The target is a DUF3862 domain-containing protein from Eubacteriaceae, possibly represented here by a single domain.

Target sequence: MTKAQYDKITNGMTYDQVKQIIGSDGSKLSESTYKDAQGNTVNVQIFYWQGNGSSDSNANITFQGNTVASKSSYGLK

Starting nanobody, numbered sequentially along its chain: EVQLQASGGGFVQPGGSLRLSCAASGASLDNGLIGWFRQAPGKEREFVSAIEWDDGGIHYYADSVKGRFTISRDNSKNTVYLQMNSLRAEDTATYYCAWSRISPNFFAFRYWGQGTQVTVSS

All structures and binding effects described here are computed, reflecting a model's judgement of each interface rather than any measurement.

The swap p.Ala108Arg, in the nanobody's CDR3 loop, gives a poorer predicted binder. Alanine only grazes the target's Asn60 and Ser72, and with arginine the complex cannot be modelled reliably. A long, charged side chain may be hard to accommodate against these strands.

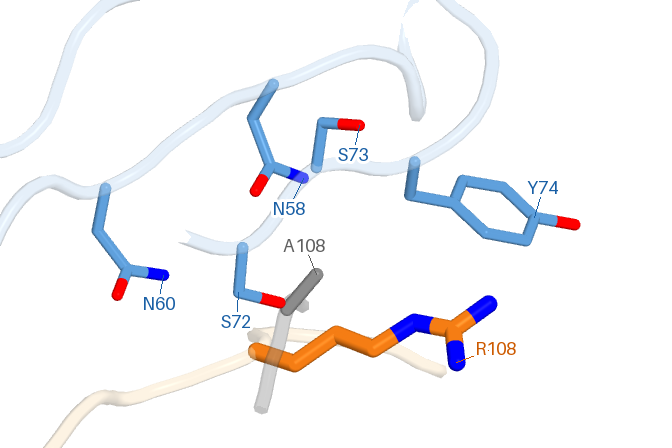
The p.Ala108Arg swap near target Asn60 and Ser72, with the old side chain in gray, the new one in orange and target residues in blue. Each close-up shows one of several predicted models, with close polar atoms joined by dashes; the text goes by what most predictions agree on, which may be fewer bonds.

Predicted binding is weaker with p.Phe109Leu, at the next CDR3 position. Phenylalanine rests against target Leu29 while its backbone hydrogen-bonds to Asn58. Leucine yields no dependable binding geometry, suggesting that hydrophobicity alone cannot replace the broad ring.

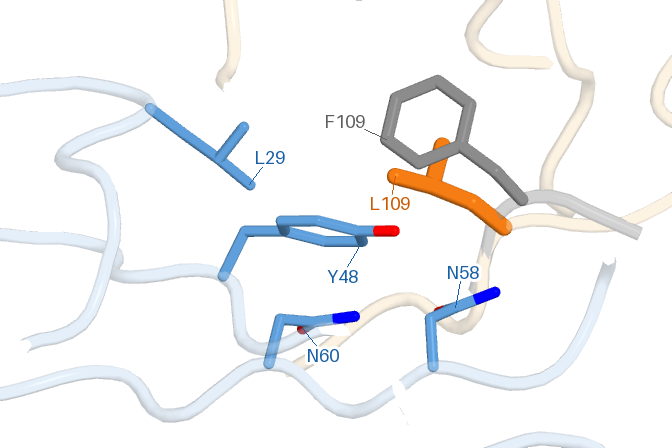
The p.Phe109Leu swap with target Leu29, Tyr48, Asn58 and Asn60.

The variant p.Phe109Tyr ranks lower than the starting design. It keeps the ring that meets target Leu29 and adds a hydroxyl, yet its placement becomes uncertain. The polar tip may be unwelcome, though there are no reliable contacts to show why.

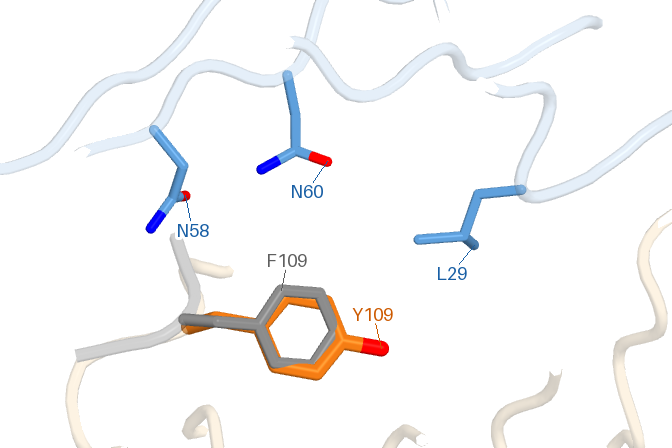
The p.Phe109Tyr variant laid onto the earlier design's pose, beside target Leu29, Asn58 and Asn60.

With p.Phe109Met, the nanobody is a poorer predicted binder. The model does not settle on a bound arrangement, perhaps because flexible methionine offers target Leu29 a less defined surface than a rigid ring does.

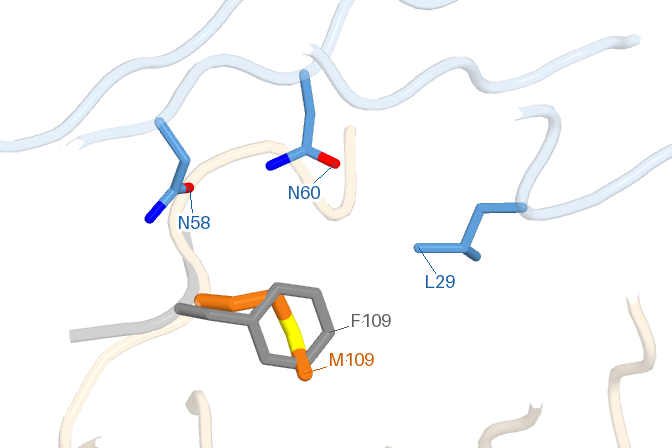
The p.Phe109Met variant superposed on the earlier design's pose, near target Leu29, Asn58 and Asn60.

Elsewhere in CDR3, p.Phe107Ile weakens predicted binding. Phe107 lies against target Ile46 and Asn60, with a backbone hydrogen bond to Ser72. Isoleucine, shorter and branched near the backbone, may cover this patch less well, but its position is too uncertain to tell.

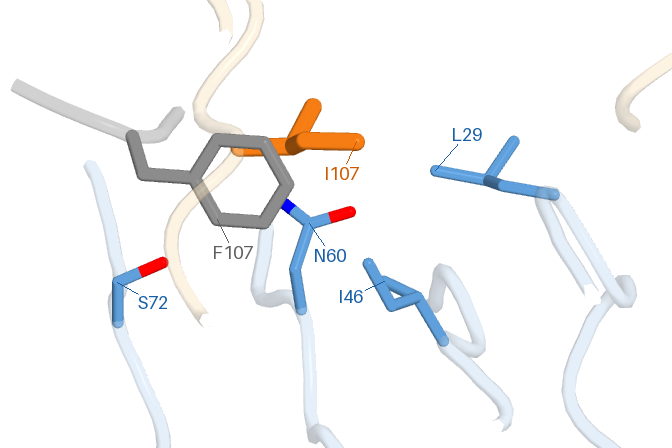
The p.Phe107Ile swap among target Leu29, Ile46, Asn60 and Ser72.

The variant p.Ala108Thr ranks higher and becomes the working design. Where alanine made only glancing contact, threonine hydrogen-bonds to target Ser72, and the nanobody's framework residue Trp112 gains contact with target Tyr48. A compact side chain with a hydroxyl seems well matched to the small, polar serine opposite.

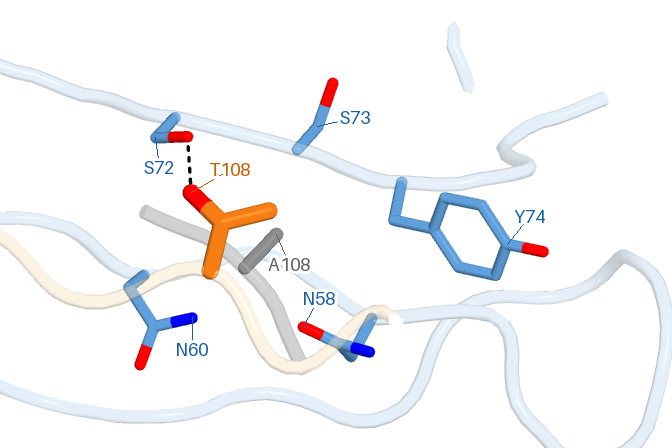
The p.Ala108Thr swap with target Asn60, Ser72 and their neighbours.

On this Thr108 background, p.Phe109Trp leaves predicted binding essentially unchanged, and Phe109 is retained. Tryptophan preserves the contact with target Leu29 and the backbone bond to Asn58, while also reaching Tyr48 and hydrogen-bonding to Asn60. The site evidently has room for a larger aromatic group, but the added contacts bring no net benefit.

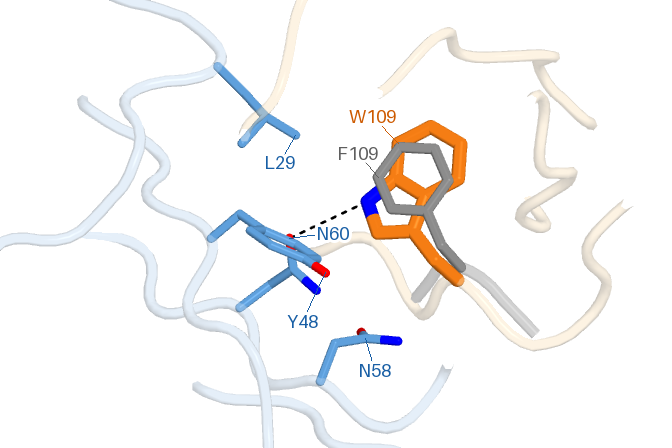
The p.Phe109Trp swap beside target Leu29, Tyr48, Asn58 and Asn60.

In CDR1, p.Ile34Met produces a poorer predicted binder. Ile34 has no consistent contact with the target, yet methionine leaves the docking uncertain. Contacts do not explain this result, although an indirect effect on the nanobody's fold or loops is possible.

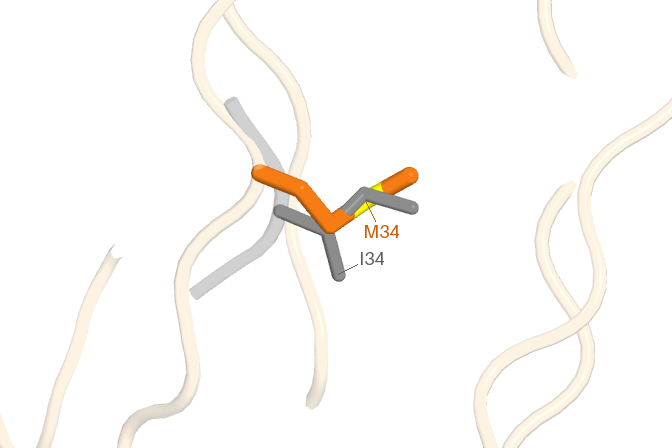
The p.Ile34Met swap, with no target residue close enough to be drawn.

Predicted binding weakens with p.Thr108Leu. Leucine gives up threonine's hydrogen bond to target Ser72 and leans on Ser73 and Tyr74 instead, while the backbone of nanobody Phe107 picks up a bond to Ser72. The exchange suggests that a small polar group is worth more here than added hydrophobic bulk.

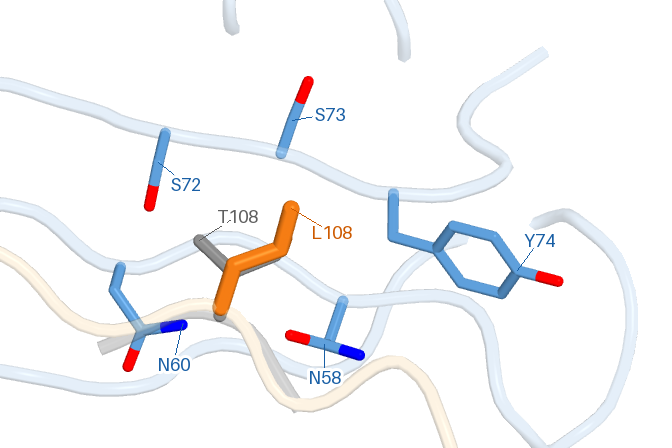
The p.Thr108Leu swap with target Ser72, Ser73 and Tyr74.

Applied to the Thr108 working design, p.Phe109Tyr ranks lower. Tyrosine keeps the contact with target Leu29 and the backbone bond to Asn58, but the interface shifts elsewhere. Nanobody Phe37 and Thr108 gain contacts with target Leu29 and Tyr74, respectively, and nanobody Glu44 hydrogen-bonds to target Ser24. Meanwhile, target Asp56 loses its salt bridge with framework Arg45 and its backbone hydrogen bond with Trp112. Loosening this charged anchor may outweigh the gains.

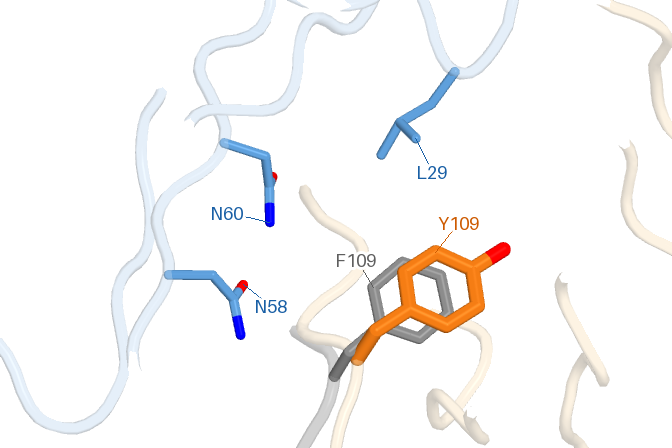
The p.Phe109Tyr swap next to target Leu29, Asn58 and Asn60.

On the same background, p.Phe109Met makes a far poorer predicted binder. Without the ring against target Leu29, no convincing complex emerges, so Thr108 apparently cannot compensate for its loss.

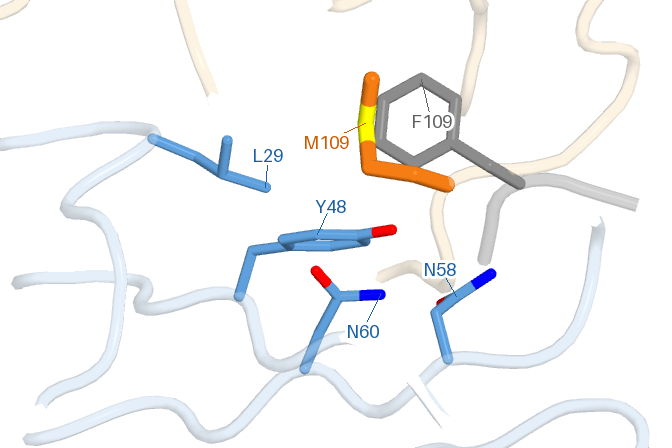
The p.Phe109Met swap with target Leu29, Tyr48, Asn58 and Asn60.

Predicted binding is much weaker after p.Arg110Met. This CDR3 arginine lies against target Tyr74, whereas the methionine variant cannot be placed with confidence. Methionine keeps a long, flexible chain but lacks the charged guanidinium group, which can interact favorably with an aromatic face.

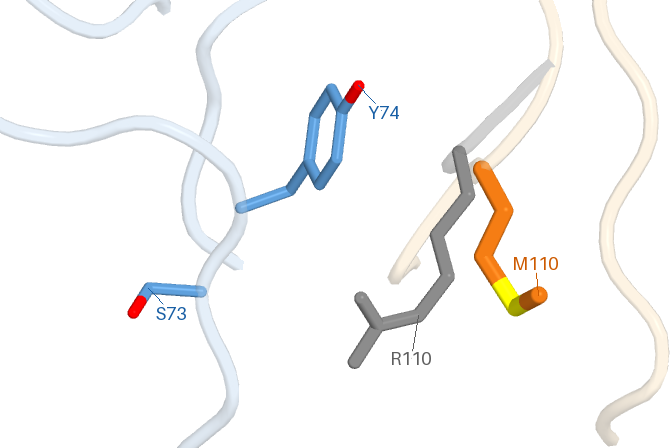
The p.Arg110Met variant laid onto the earlier design's pose, by target Ser73 and Tyr74.

With Thr108 present, p.Phe107Ile ranks lower. In the working design, Phe107 spans target Leu29 and Ile46, and its backbone bonds to Asn60. Isoleucine keeps Ile46 and Asn60 and adds a backbone bond to Ser72, while nanobody Thr108 gains contact with target Ser73. It no longer reaches Leu29, however, and its smaller hydrophobic surface may account for the decline.

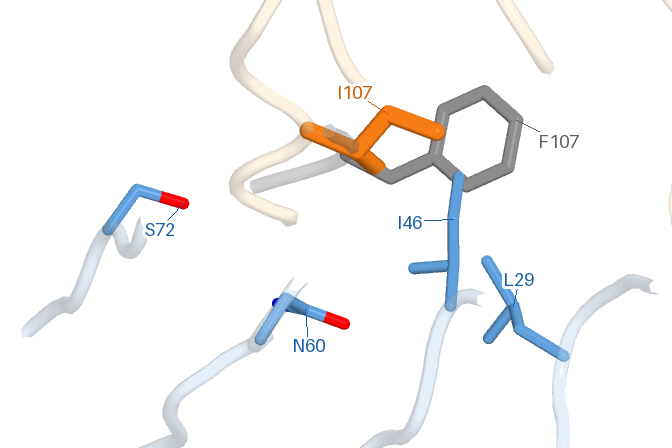
The p.Phe107Ile swap near target Leu29, Ile46, Asn60 and Ser72.

The variant p.Phe107Asn ranks far lower. A small polar amide replaces the ring that covered target Leu29 and Ile46, and the binding mode becomes unresolved. Alongside the milder setback with isoleucine, this suggests that the patch needs a sizeable nonpolar partner.

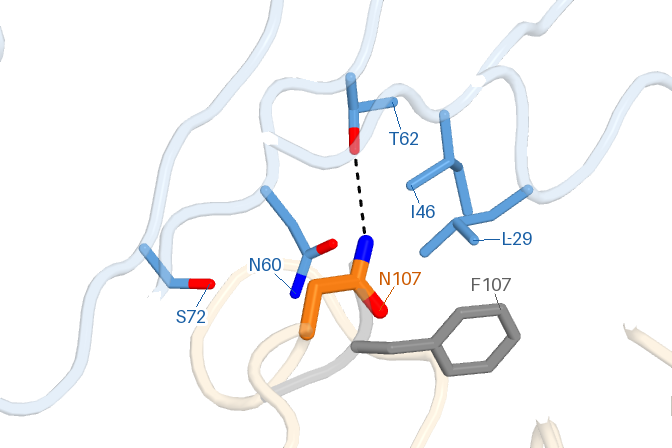
The p.Phe107Asn swap with target Leu29, Ile46, Asn60, Thr62 and Ser72.

A far poorer predicted binder results from p.Arg110Phe. A ring could in principle stack on target Tyr74 in arginine's place, but no trustworthy arrangement is found. Since methionine fared similarly, arginine's charge or hydrogen-bonding ability probably matters beyond simple nonpolar contact.

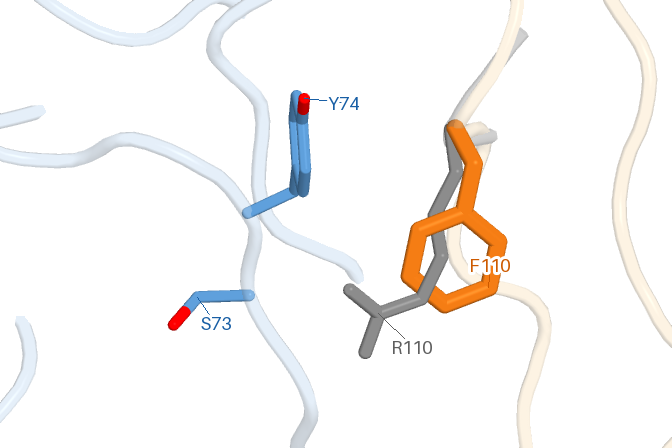
The p.Arg110Phe swap beside target Ser73 and Tyr74.

With p.Phe109Lys, predicted binding is much weaker. The model finds no reliable fit once a flexible, positively charged side chain replaces the ring against target Leu29. Losing the aromatic surface and bringing charge to a hydrophobic contact could both contribute.

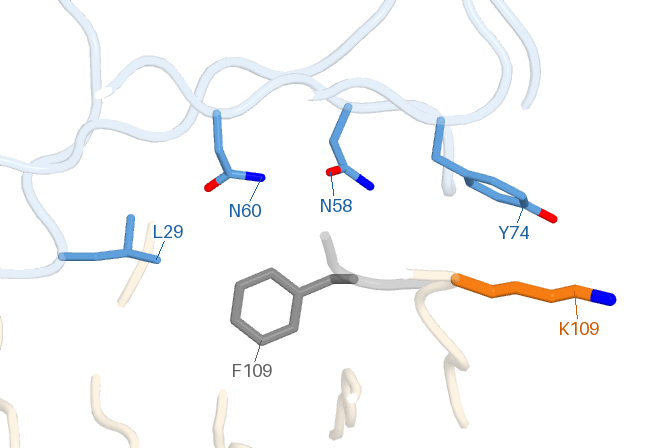
The p.Phe109Lys variant superposed on the earlier design's pose, near target Leu29, Asn58, Asn60 and Tyr74.

The CDR3 swap p.Phe106Leu yields a far better predicted binder and is carried forward. Phenylalanine touched only target Ser72, whereas leucine lies along Ser70, Lys71 and Ser72. Its neighbours adjust too: nanobody Asn105 gains contact with target Val44 and loses a backbone bond to Ser70, while Phe107 gains a backbone bond to Ser72 and leaves Leu29. The smaller side chain probably lets the loop settle more snugly along the strand. The gain also shows that a contact between Phe107 and Leu29 is dispensable in this arrangement.

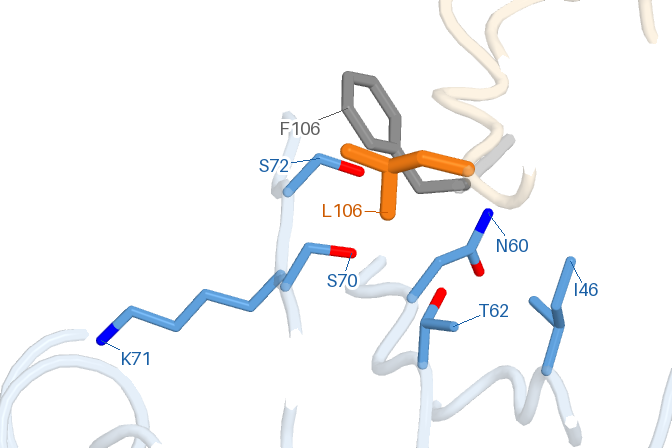
The p.Phe106Leu swap with target Ser70, Lys71, Ser72 and nearby residues.

The best design overall combines p.Phe106Leu and p.Ala108Thr. It ranks far higher than the starting nanobody, although its predicted interface is only moderately confident.

Final sequence: EVQLQASGGGFVQPGGSLRLSCAASGASLDNGLIGWFRQAPGKEREFVSAIEWDDGGIHYYADSVKGRFTISRDNSKNTVYLQMNSLRAEDTATYYCAWSRISPNLFTFRYWGQGTQVTVSS

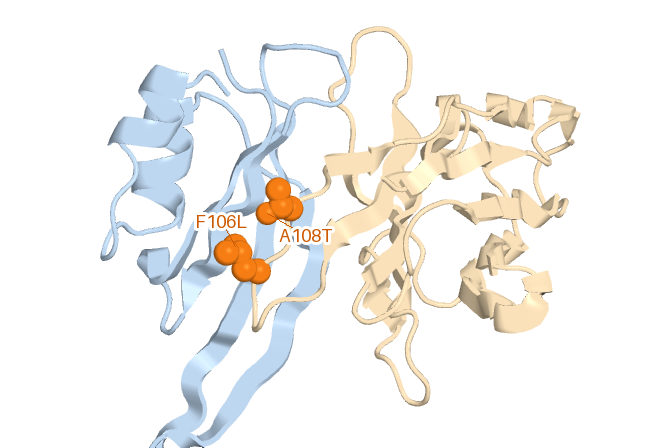
The whole final complex, with the target in pale blue, the nanobody in pale orange and the side chains changed from the start as orange spheres.

For this target, the predictions favor a CDR3 that lies along the strands, with backbone hydrogen bonds from nanobody Asn105 to target Thr62, from Phe107 to Asn60 and Ser72, and from Phe109 to Asn58. Among the side chains tried, they prefer leucine at 106 along target Ser70 to Ser72, phenylalanine at 107 over Ile46, and a small hydroxyl-bearing threonine at 108 facing Ser72. Position 109 calls for phenylalanine or tryptophan against target Leu29, and position 110 for arginine against Tyr74.

The framework supplies the rest of the modelled interface, though its contact residues were not varied. Nanobody Arg45 and Asp63 form salt bridges with target Asp56 and Lys28, respectively. Among its aromatic residues, Phe37 meets target Tyr48, Phe47 meets Leu29, Tyr60 meets Ser30, and Trp112 meets Tyr48 and Asp56.

The predictions disfavor smaller or polar replacements at 107, bulky arginine or leucine at 108, tyrosine or non-aromatic residues at 109, and hydrophobic substitutes at 110. They also disfavor methionine at 34, despite that position's lack of steady contact with the target.